Client: My target is a FabA-like domain-containing protein from Rhodovibrio: MSEPALTTQLRVDPDDPCLTGHFPDRPVVPAAAILDRLAAWLETATAVEVTGVDRARIKLALLPQVTWQVHAGPHDQGRIKVTCTQDDRTALNATFTVAARDQR

My starting binder is a nanobody: DVQLVESGGGVVQPGGSLRLSCVASGYSVSGLRMGWYRQAPGKEREKVAHIGLGGKTEYADSAKGRFTISRDESKNTVYLQMNSLRPEDTAAYYCRALNLFRGRAYWGQGTLVTVSS

Predicted structure:
């Protein structure tokens, strides 16, 4: 049974701690914080545990209060591809490695 | 490599509080996805709390409102403040760190929490 397409929105408030030290006059969300939030979303939205990032390309800076549309592709052989867009422009492509959340 | 050492477990009465500490070495906690997991005998290990690279926190439903995860980058330490403890919180508590870019998880040895009257 195929799963429905997974989507969400990503937006960071101006007061978010991840912006600390990332340019007082022009705050920008660090790439690592973006990837961490996407990983957390995948784990919340699906029955997977993210084990790493296989590949990531970030094409646009994420500014506070800017909204990215997030789309996750299907789970394919332990990987999930995620694409983020801003106003029809690709902002990020990433492939996460995942494992099924199961007993250990 | 990253090493994690938990401490702060013990025996408390229901309604009591404990603070767990996880001291990391070999890497900055600000660069790791950090979390607390617990496992009671005969049960699956379950996530209790999580703190991301940017400091965003998440909690299991069973922990919300009672437990707080935090970190102190100057001490390279992540904490779990546990309040209003219940007997069902009795478990071994483990700190876990994930380096997203290396694709590798690290676990501490665990610290035991027993809640009994």
């Amino acid at each position: 049974m195929s799963e429905p397409a997974l989507t969400t929105q990503l937006r960071v408030d101006p007061d978010d701690p991840c912006l600390t030290g990332h340019f007082p006059d022009r705050p920008v969300v660090p790439a690592a914080a973006i990837l961490d939030r996407l990983a957390a979303w995948l784990e919340t939205a699906t029955a997977v545990e993210v084990t790493g990032v296989d590949r990531a390309r970030i094409k646009l800076a994420l500014l506070p209060q800017v909204t990215w549309q997030v789309h996750a592709g299907p789970h394919d052989q332990g990987r999930i591809k995620v694409t983020c867009t801003q106003d029809d422009r690709t902002a990020l492509n990433a492939t996460f490695t995942v494992a099924a959340r199961d007993q250990r | 490599d990253v090493q994690l050492v938990e401490s702060g477990g013990g025996v408390v009465q229901p309604g009591g509080s404990l603070r767990l500490s996880c001291v990391a070495s070999g890497y900055s906690v600000s660069g790791l996805r950090m979390g607390w997991y617990r496992q009671a005998p005969g049960k699956e290990r379950e996530k209790v709390a999580h703190i991301g690279l940017g400091g965003k926190t998440e909690y299991a439903d069973s922990a919300k409102g009672r437990f707080t995860i935090s970190r102190d980058e100057s001490k390279n330490t992540v904490y779990l403040q546990m309040n209003s403890l219940r007997p069902e919180d009795t478990a071994a508590y483990y700190c876990r760190a994930l380096n997203l870019f290396r694709g590798r998880a690290y676990w501490g040895q665990g610290t035991l929490v027993t809640v009994s009257s």

How does it sit?

Consultant: The structures and outcomes here are computed predictions, plausible but unmeasured. Numbering is sequential, and residues are the nanobody's unless marked as the target's.

In CDR1, Arg33 forms salt bridges with target Asp36 and Glu43, and framework Lys47 shares that glutamate. In CDR2, Leu53 rests against target Ala32 and Asp36. In CDR3, Leu98 meets target Thr51, while Leu100 and Phe101 lie against target Leu35.

Client: Lys56 sits near the like-charged target Arg37, and Ala105 has no lasting contact. Is p.Lys56Tyr/p.Ala105Ile predicted to be an improvement?

Consultant: Yes, an improvement, so it becomes the incumbent, the design that replacements build on. Tyr56 packs against target Arg37 and Ala40, and Ile105 against target Thr51. Less repulsion and added packing may each help.

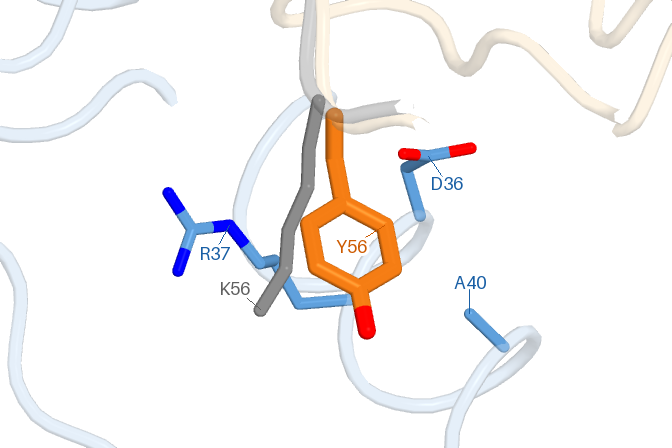
Replacement p.Lys56Tyr, old side chain gray and new orange, with target Asp36, Arg37 and Ala40 in blue. Dashes in these pictures mark polar contacts in a single prediction; a bond that most other predictions lack is treated as absent in the text.

Client: Arg33 holds its salt bridges, and Leu100 touches target Leu35, Gly52 and Val53. Is p.Arg33Met/p.Leu100Gly a stronger predicted binder?

Consultant: No, it is predicted to be far weaker, with no reliable placement. Lost charge, lost packing or both could be responsible.

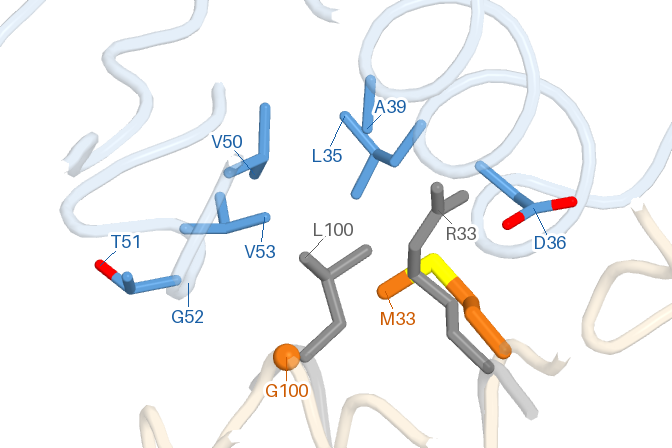
Replacements p.Arg33Met/p.Leu100Gly, with target Leu35, Asp36 and Val53.

Client: Leu100 also pairs backbones with target Val53. What's the verdict on p.Leu100Trp?

Consultant: Unfavorable: much weaker predicted binding, and no trustworthy pose. Tryptophan is hydrophobic too, but probably too bulky here.

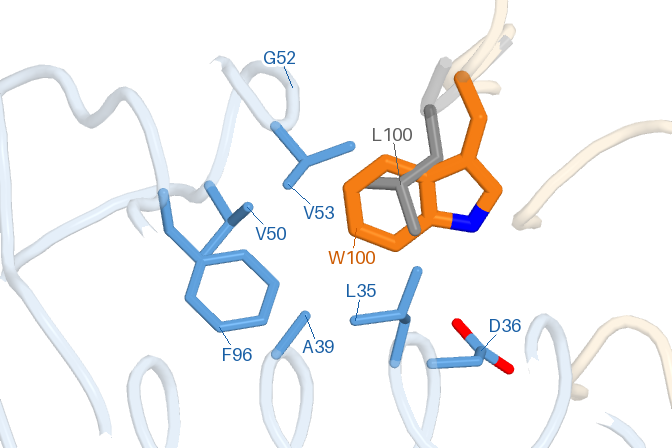
Replacement p.Leu100Trp, with target Leu35, Val53 and Phe96.

Client: The nanobody's Gly52 grazes target Asp36, and Tyr56 leans on target Arg37 and Ala40. How would p.Gly52Tyr/p.Tyr56Glu change engagement?

Consultant: It greatly weakens modelled engagement, leaving the placement uncertain. Tyrosine may crowd the interface, while glutamate gives up ring packing and may repel target Asp36.

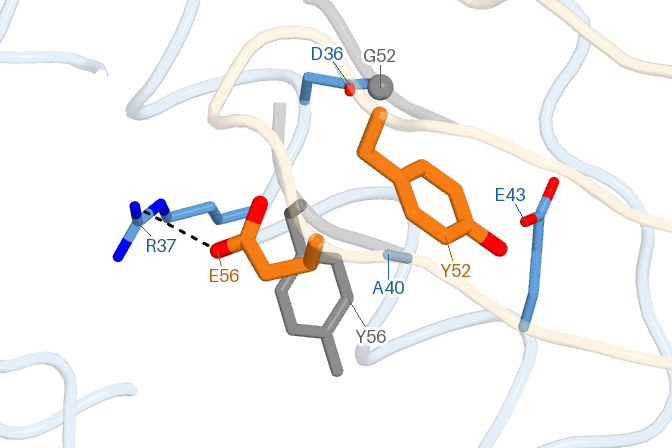
Replacements p.Gly52Tyr/p.Tyr56Glu, with target Asp36, Arg37 and Ala40.

Client: Arg33 pairs with target Asp36 and Glu43. Would p.Arg33Tyr alone bind any differently?

Consultant: Yes, far more weakly in the prediction, with no dependable pose. A neutral ring presumably cannot replace a positive charge between these acids.

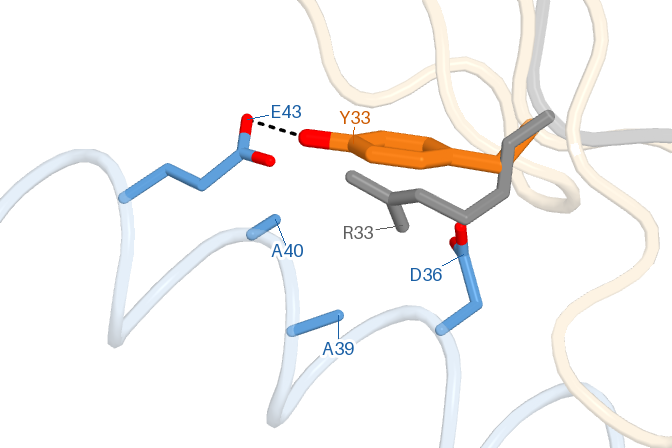
Replacement p.Arg33Tyr, with target Asp36 and Glu43.

Client: Leu53 covers target Ala32 and Asp36. Is p.Leu53Gly predicted to improve on the incumbent?

Consultant: No, a step backward. Its backbone hydrogen bond to target Asp36 survives, but the packing disappears, and Phe101 loses target Ala32. Covering this helix surface apparently matters.

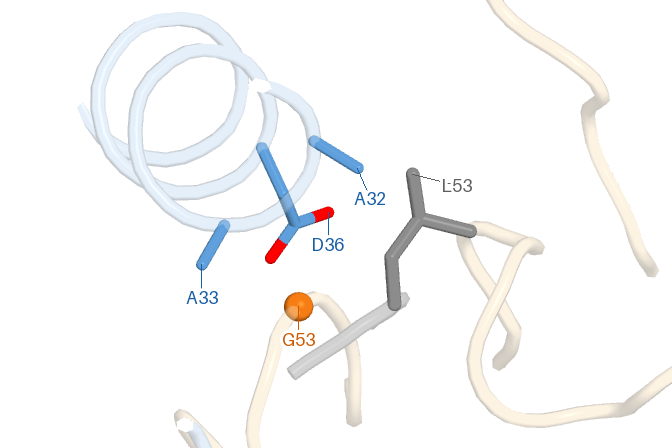
Replacement p.Leu53Gly, with target Ala32, Ala33 and Asp36.

Client: Leu100 nestles against target Leu35 and Val53. Is the p.Leu100Asn variant a stronger binder?

Consultant: No, it is expected to be far weaker, and no convincing pose emerges. Asparagine is near leucine's size, so its polarity probably suits these greasy neighbors poorly.

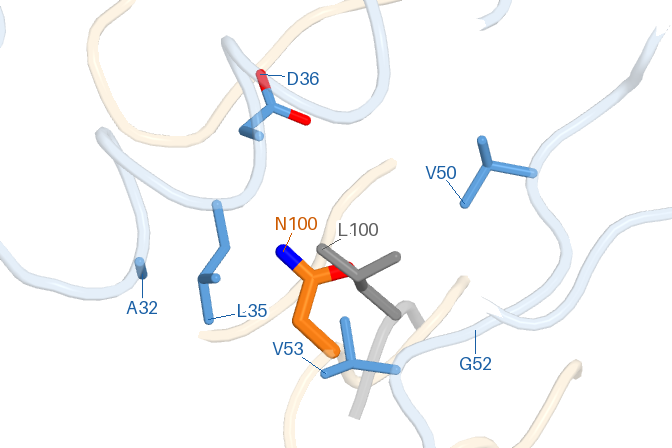
Replacement p.Leu100Asn, with target Leu35, Gly52 and Val53.

Client: Leu98 rests on target Thr51. What's the verdict on p.Leu98Asn?

Consultant: Favorable: stronger predicted binding, and a new incumbent. Asn98 hydrogen-bonds to the backbone of target Thr51, and Phe101 gains packing against target Val53. The strand's available backbone seems to reward a polar partner.

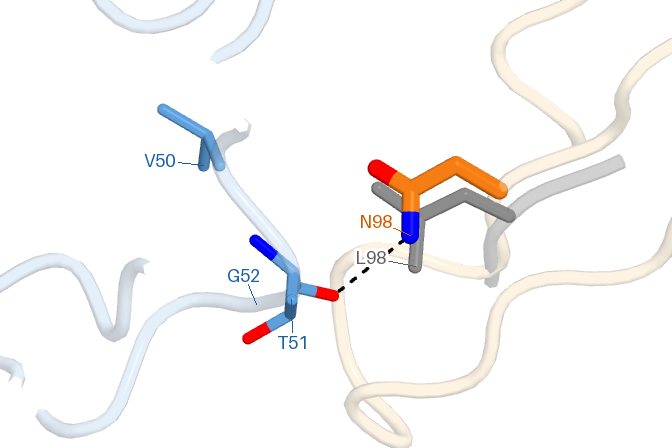
Replacement p.Leu98Asn, with target Val50, Thr51 and Gly52.

Client: Leu100 contacts target Leu35, Gly52 and Val53, and Ile105 target Thr51. How would p.Leu100Val/p.Ile105Pro change engagement?

Consultant: It sharply weakens predicted engagement, and the pose becomes unreliable. Valine may fall short, or proline may distort the loop; this variant cannot distinguish them.

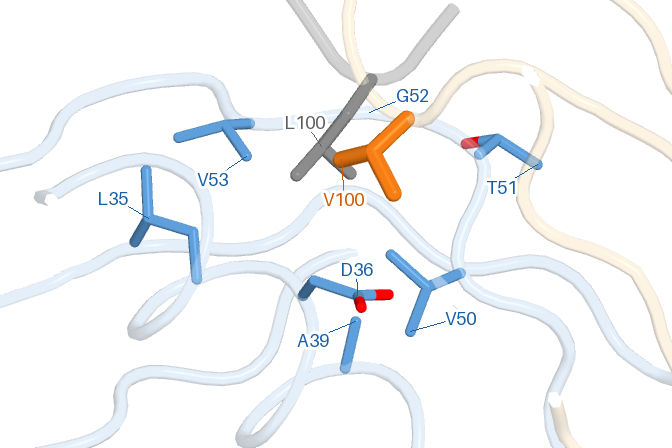
Replacement p.Leu100Val, with target Leu35, Gly52 and Val53.

Client: Leu53 touches target Ala32 and Asp36, and Tyr56 target Arg37. Would p.Leu53Val/p.Tyr56Leu bind differently?

Consultant: Yes, more weakly, as modelled. Val53 keeps only target Ala32, and Leu56 has no lasting partner. Hydrogen bonds from His50 to target Asp36 and Glu58 to target Thr44 vanish, as does Phe101's contact with target Ala32. The smaller side chains may loosen this whole patch.

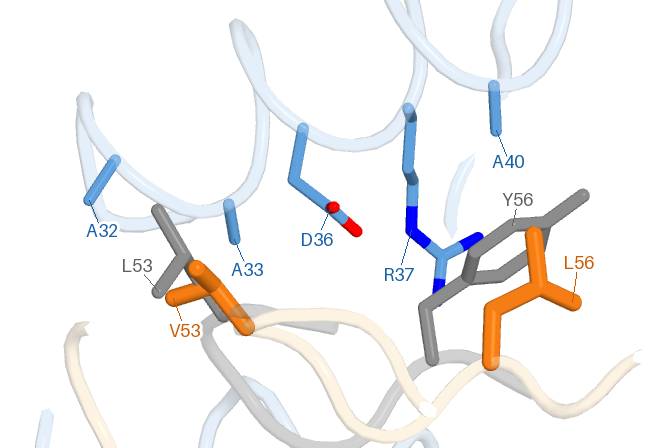
Replacements p.Leu53Val/p.Tyr56Leu, with target Ala32, Asp36 and Arg37.

Client: Arg33 bridges target Asp36 and Glu43, while Arg104 brushes target Thr51. Is p.Arg33Lys/p.Arg104Lys a predicted improvement?

Consultant: No, a step backward. The pose changes: Lys33 pairs with target Glu43 and Glu49 and bonds to the backbone of target Val50, while Lys104 holds nothing steadily. Charge alone may be insufficient without arginine's broad, forked tip, though neither replacement is isolated.

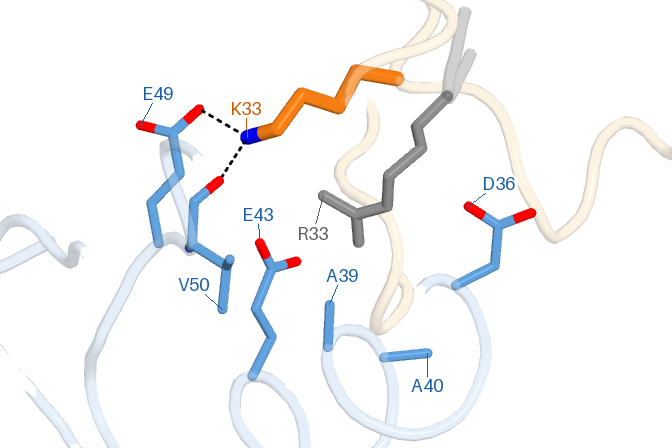
Replacement p.Arg33Lys, with target Asp36, Glu43, Glu49 and Val50.

Client: His50 hydrogen-bonds to target Asp36, and Gly54 pairs backbones with target Cys18. Is p.His50Trp/p.Gly54Asn a stronger binder?

Consultant: No, weaker by prediction. Trp50 lacks a steady contact, Asn54 merely packs against target Cys18, and Phe101 loses target Val53. Leu53 regains a backbone bond to target Asp36, apparently too little to offset these losses.

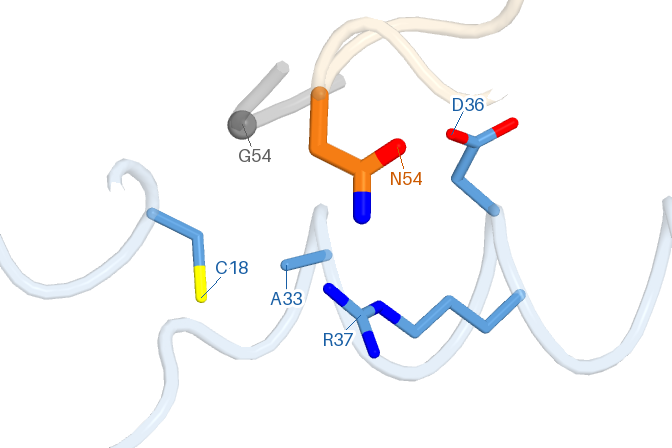
Replacement p.Gly54Asn, with target Cys18, Ala33 and Arg37.

Client: Ser30 has no persistent target contact. What's the verdict on p.Ser30Gly?

Consultant: Indifferent: no real predicted change, so the incumbent stays. Glycine makes no lasting contact either, which probably explains it.

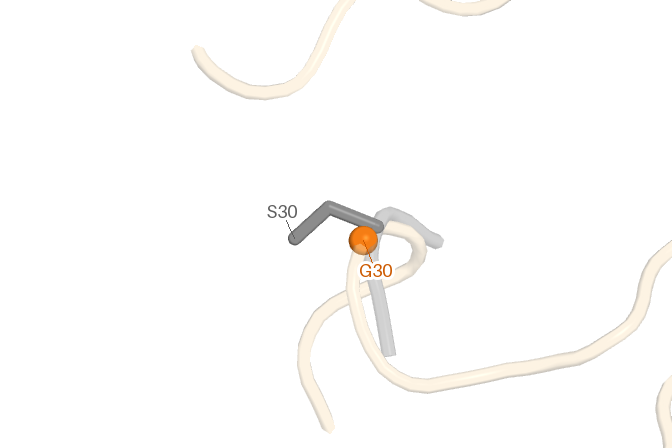
Replacement p.Ser30Gly, with no target residue near enough to draw.

Client: Arg96 forms a salt bridge with target Glu49. How would p.Arg96Tyr change engagement?

Consultant: It weakens computed engagement. Tyr96 only skims target Glu43, and Gly54 loses its bond to target Cys18. Tyr37 and Arg45 pick up target Glu49, and Lys47 packs against target Glu43, but these seemingly cannot replace the original charge pair.

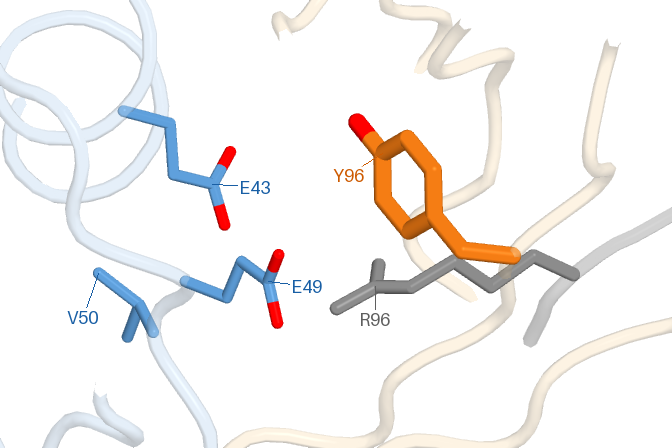
Replacement p.Arg96Tyr, with target Glu43, Glu49 and Val50.

Client: Tyr56 lies against target Arg37. Would p.Tyr56Trp bind differently?

Consultant: No, essentially no differently in the prediction, so tyrosine stays. Trp56 packs against target Asp36, Arg37 and Ala40, and both it and Leu53's backbone hydrogen-bond to that aspartate. However, Glu58 loses target Thr44, and Arg45 approaches the like-charged target Arg104. Gains and losses may cancel.

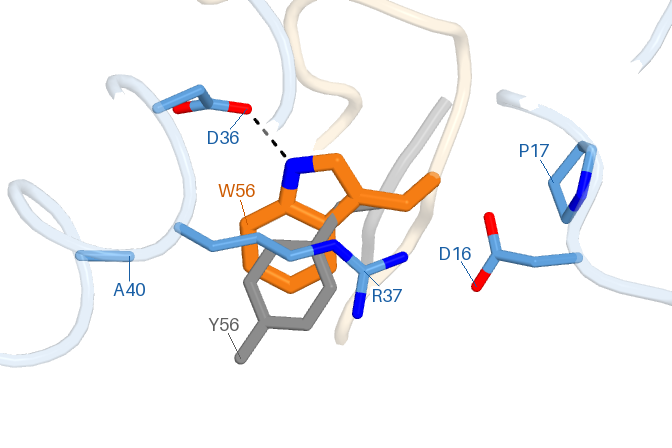
Replacement p.Tyr56Trp, with target Asp36, Arg37 and Ala40.

Client: Thr57 has no steady partner on the target. Is p.Thr57Ile predicted to improve on the incumbent?

Consultant: Yes, an improvement, and it is carried forward. Ile57 has no steady partner either, and Gly54 loses its backbone bond to target Cys18, so the contacts do not explain the gain.

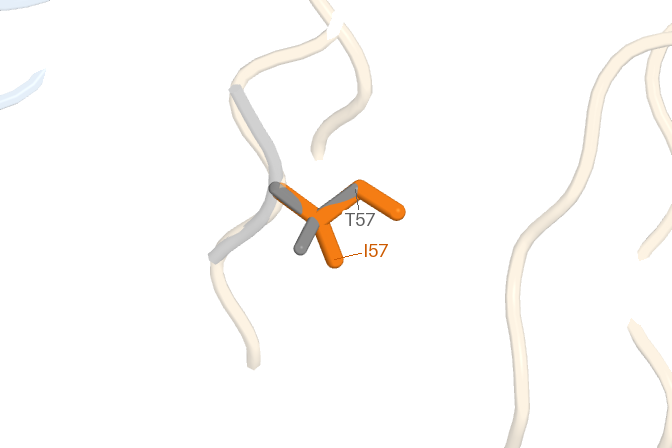
Replacement p.Thr57Ile, with no target residue near enough to draw.

Client: The nanobody's Gly52 grazes target Asp36, and Leu100 sits against target Leu35, Gly52 and Val53. Is p.Gly52Asn/p.Leu100Gly a stronger binder?

Consultant: No, it is predicted to be far weaker, without a credible pose. Losing leucine's packing is a likely cause, given the other variants there, though Asn52 may also crowd the helix.

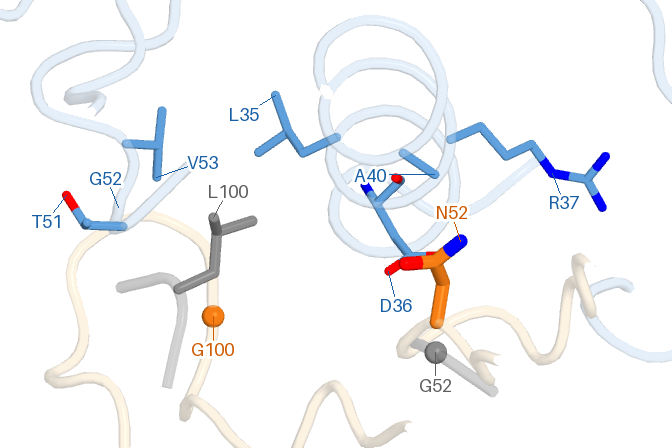
Replacements p.Gly52Asn/p.Leu100Gly laid onto the incumbent's pose, with target Leu35, Asp36 and Val53.

Client: Which design is best overall?

Consultant: It carries p.Lys56Tyr/p.Thr57Ile/p.Leu98Asn/p.Ala105Ile and is predicted to be far better than the start, with a confidently modelled interface: DVQLVESGGGVVQPGGSLRLSCVASGYSVSGLRMGWYRQAPGKEREKVAHIGLGGYIEYADSAKGRFTISRDESKNTVYLQMNSLRPEDTAAYYCRANNLFRGRIYWGQGTLVTVSS

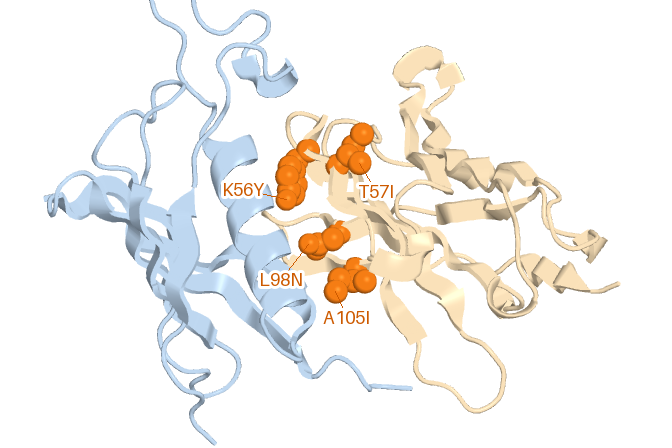
The final complex, target pale blue and binder pale orange, with side chains changed from the start as orange spheres.

Client: What does this target want from a binder?

Consultant: The predictions favor positive charges facing its acids: Arg33 between target Asp36 and Glu43, and Arg96 between target Glu43 and Glu49, supported by Lys47 and a hydrogen bond from His50. They also favor a medium-sized hydrophobic side chain, Leu100, against target Leu35 and Val53, with Phe101 alongside.

Along the target helix, they favor leucine at 53 and an aromatic ring at 56. At target Thr51, they favor hydrogen-bonding Asn98. Ile105 packs there too, though its separate contribution is unknown, and Ile57 helps for no evident reason.

They argue against replacing those arginines with neutral residues, shrinking Leu53, or making position 100 bulky or polar. Shrinking Leu100, enlarging the nanobody's Gly52 and putting proline at 105 also look risky, but appear only alongside other replacements.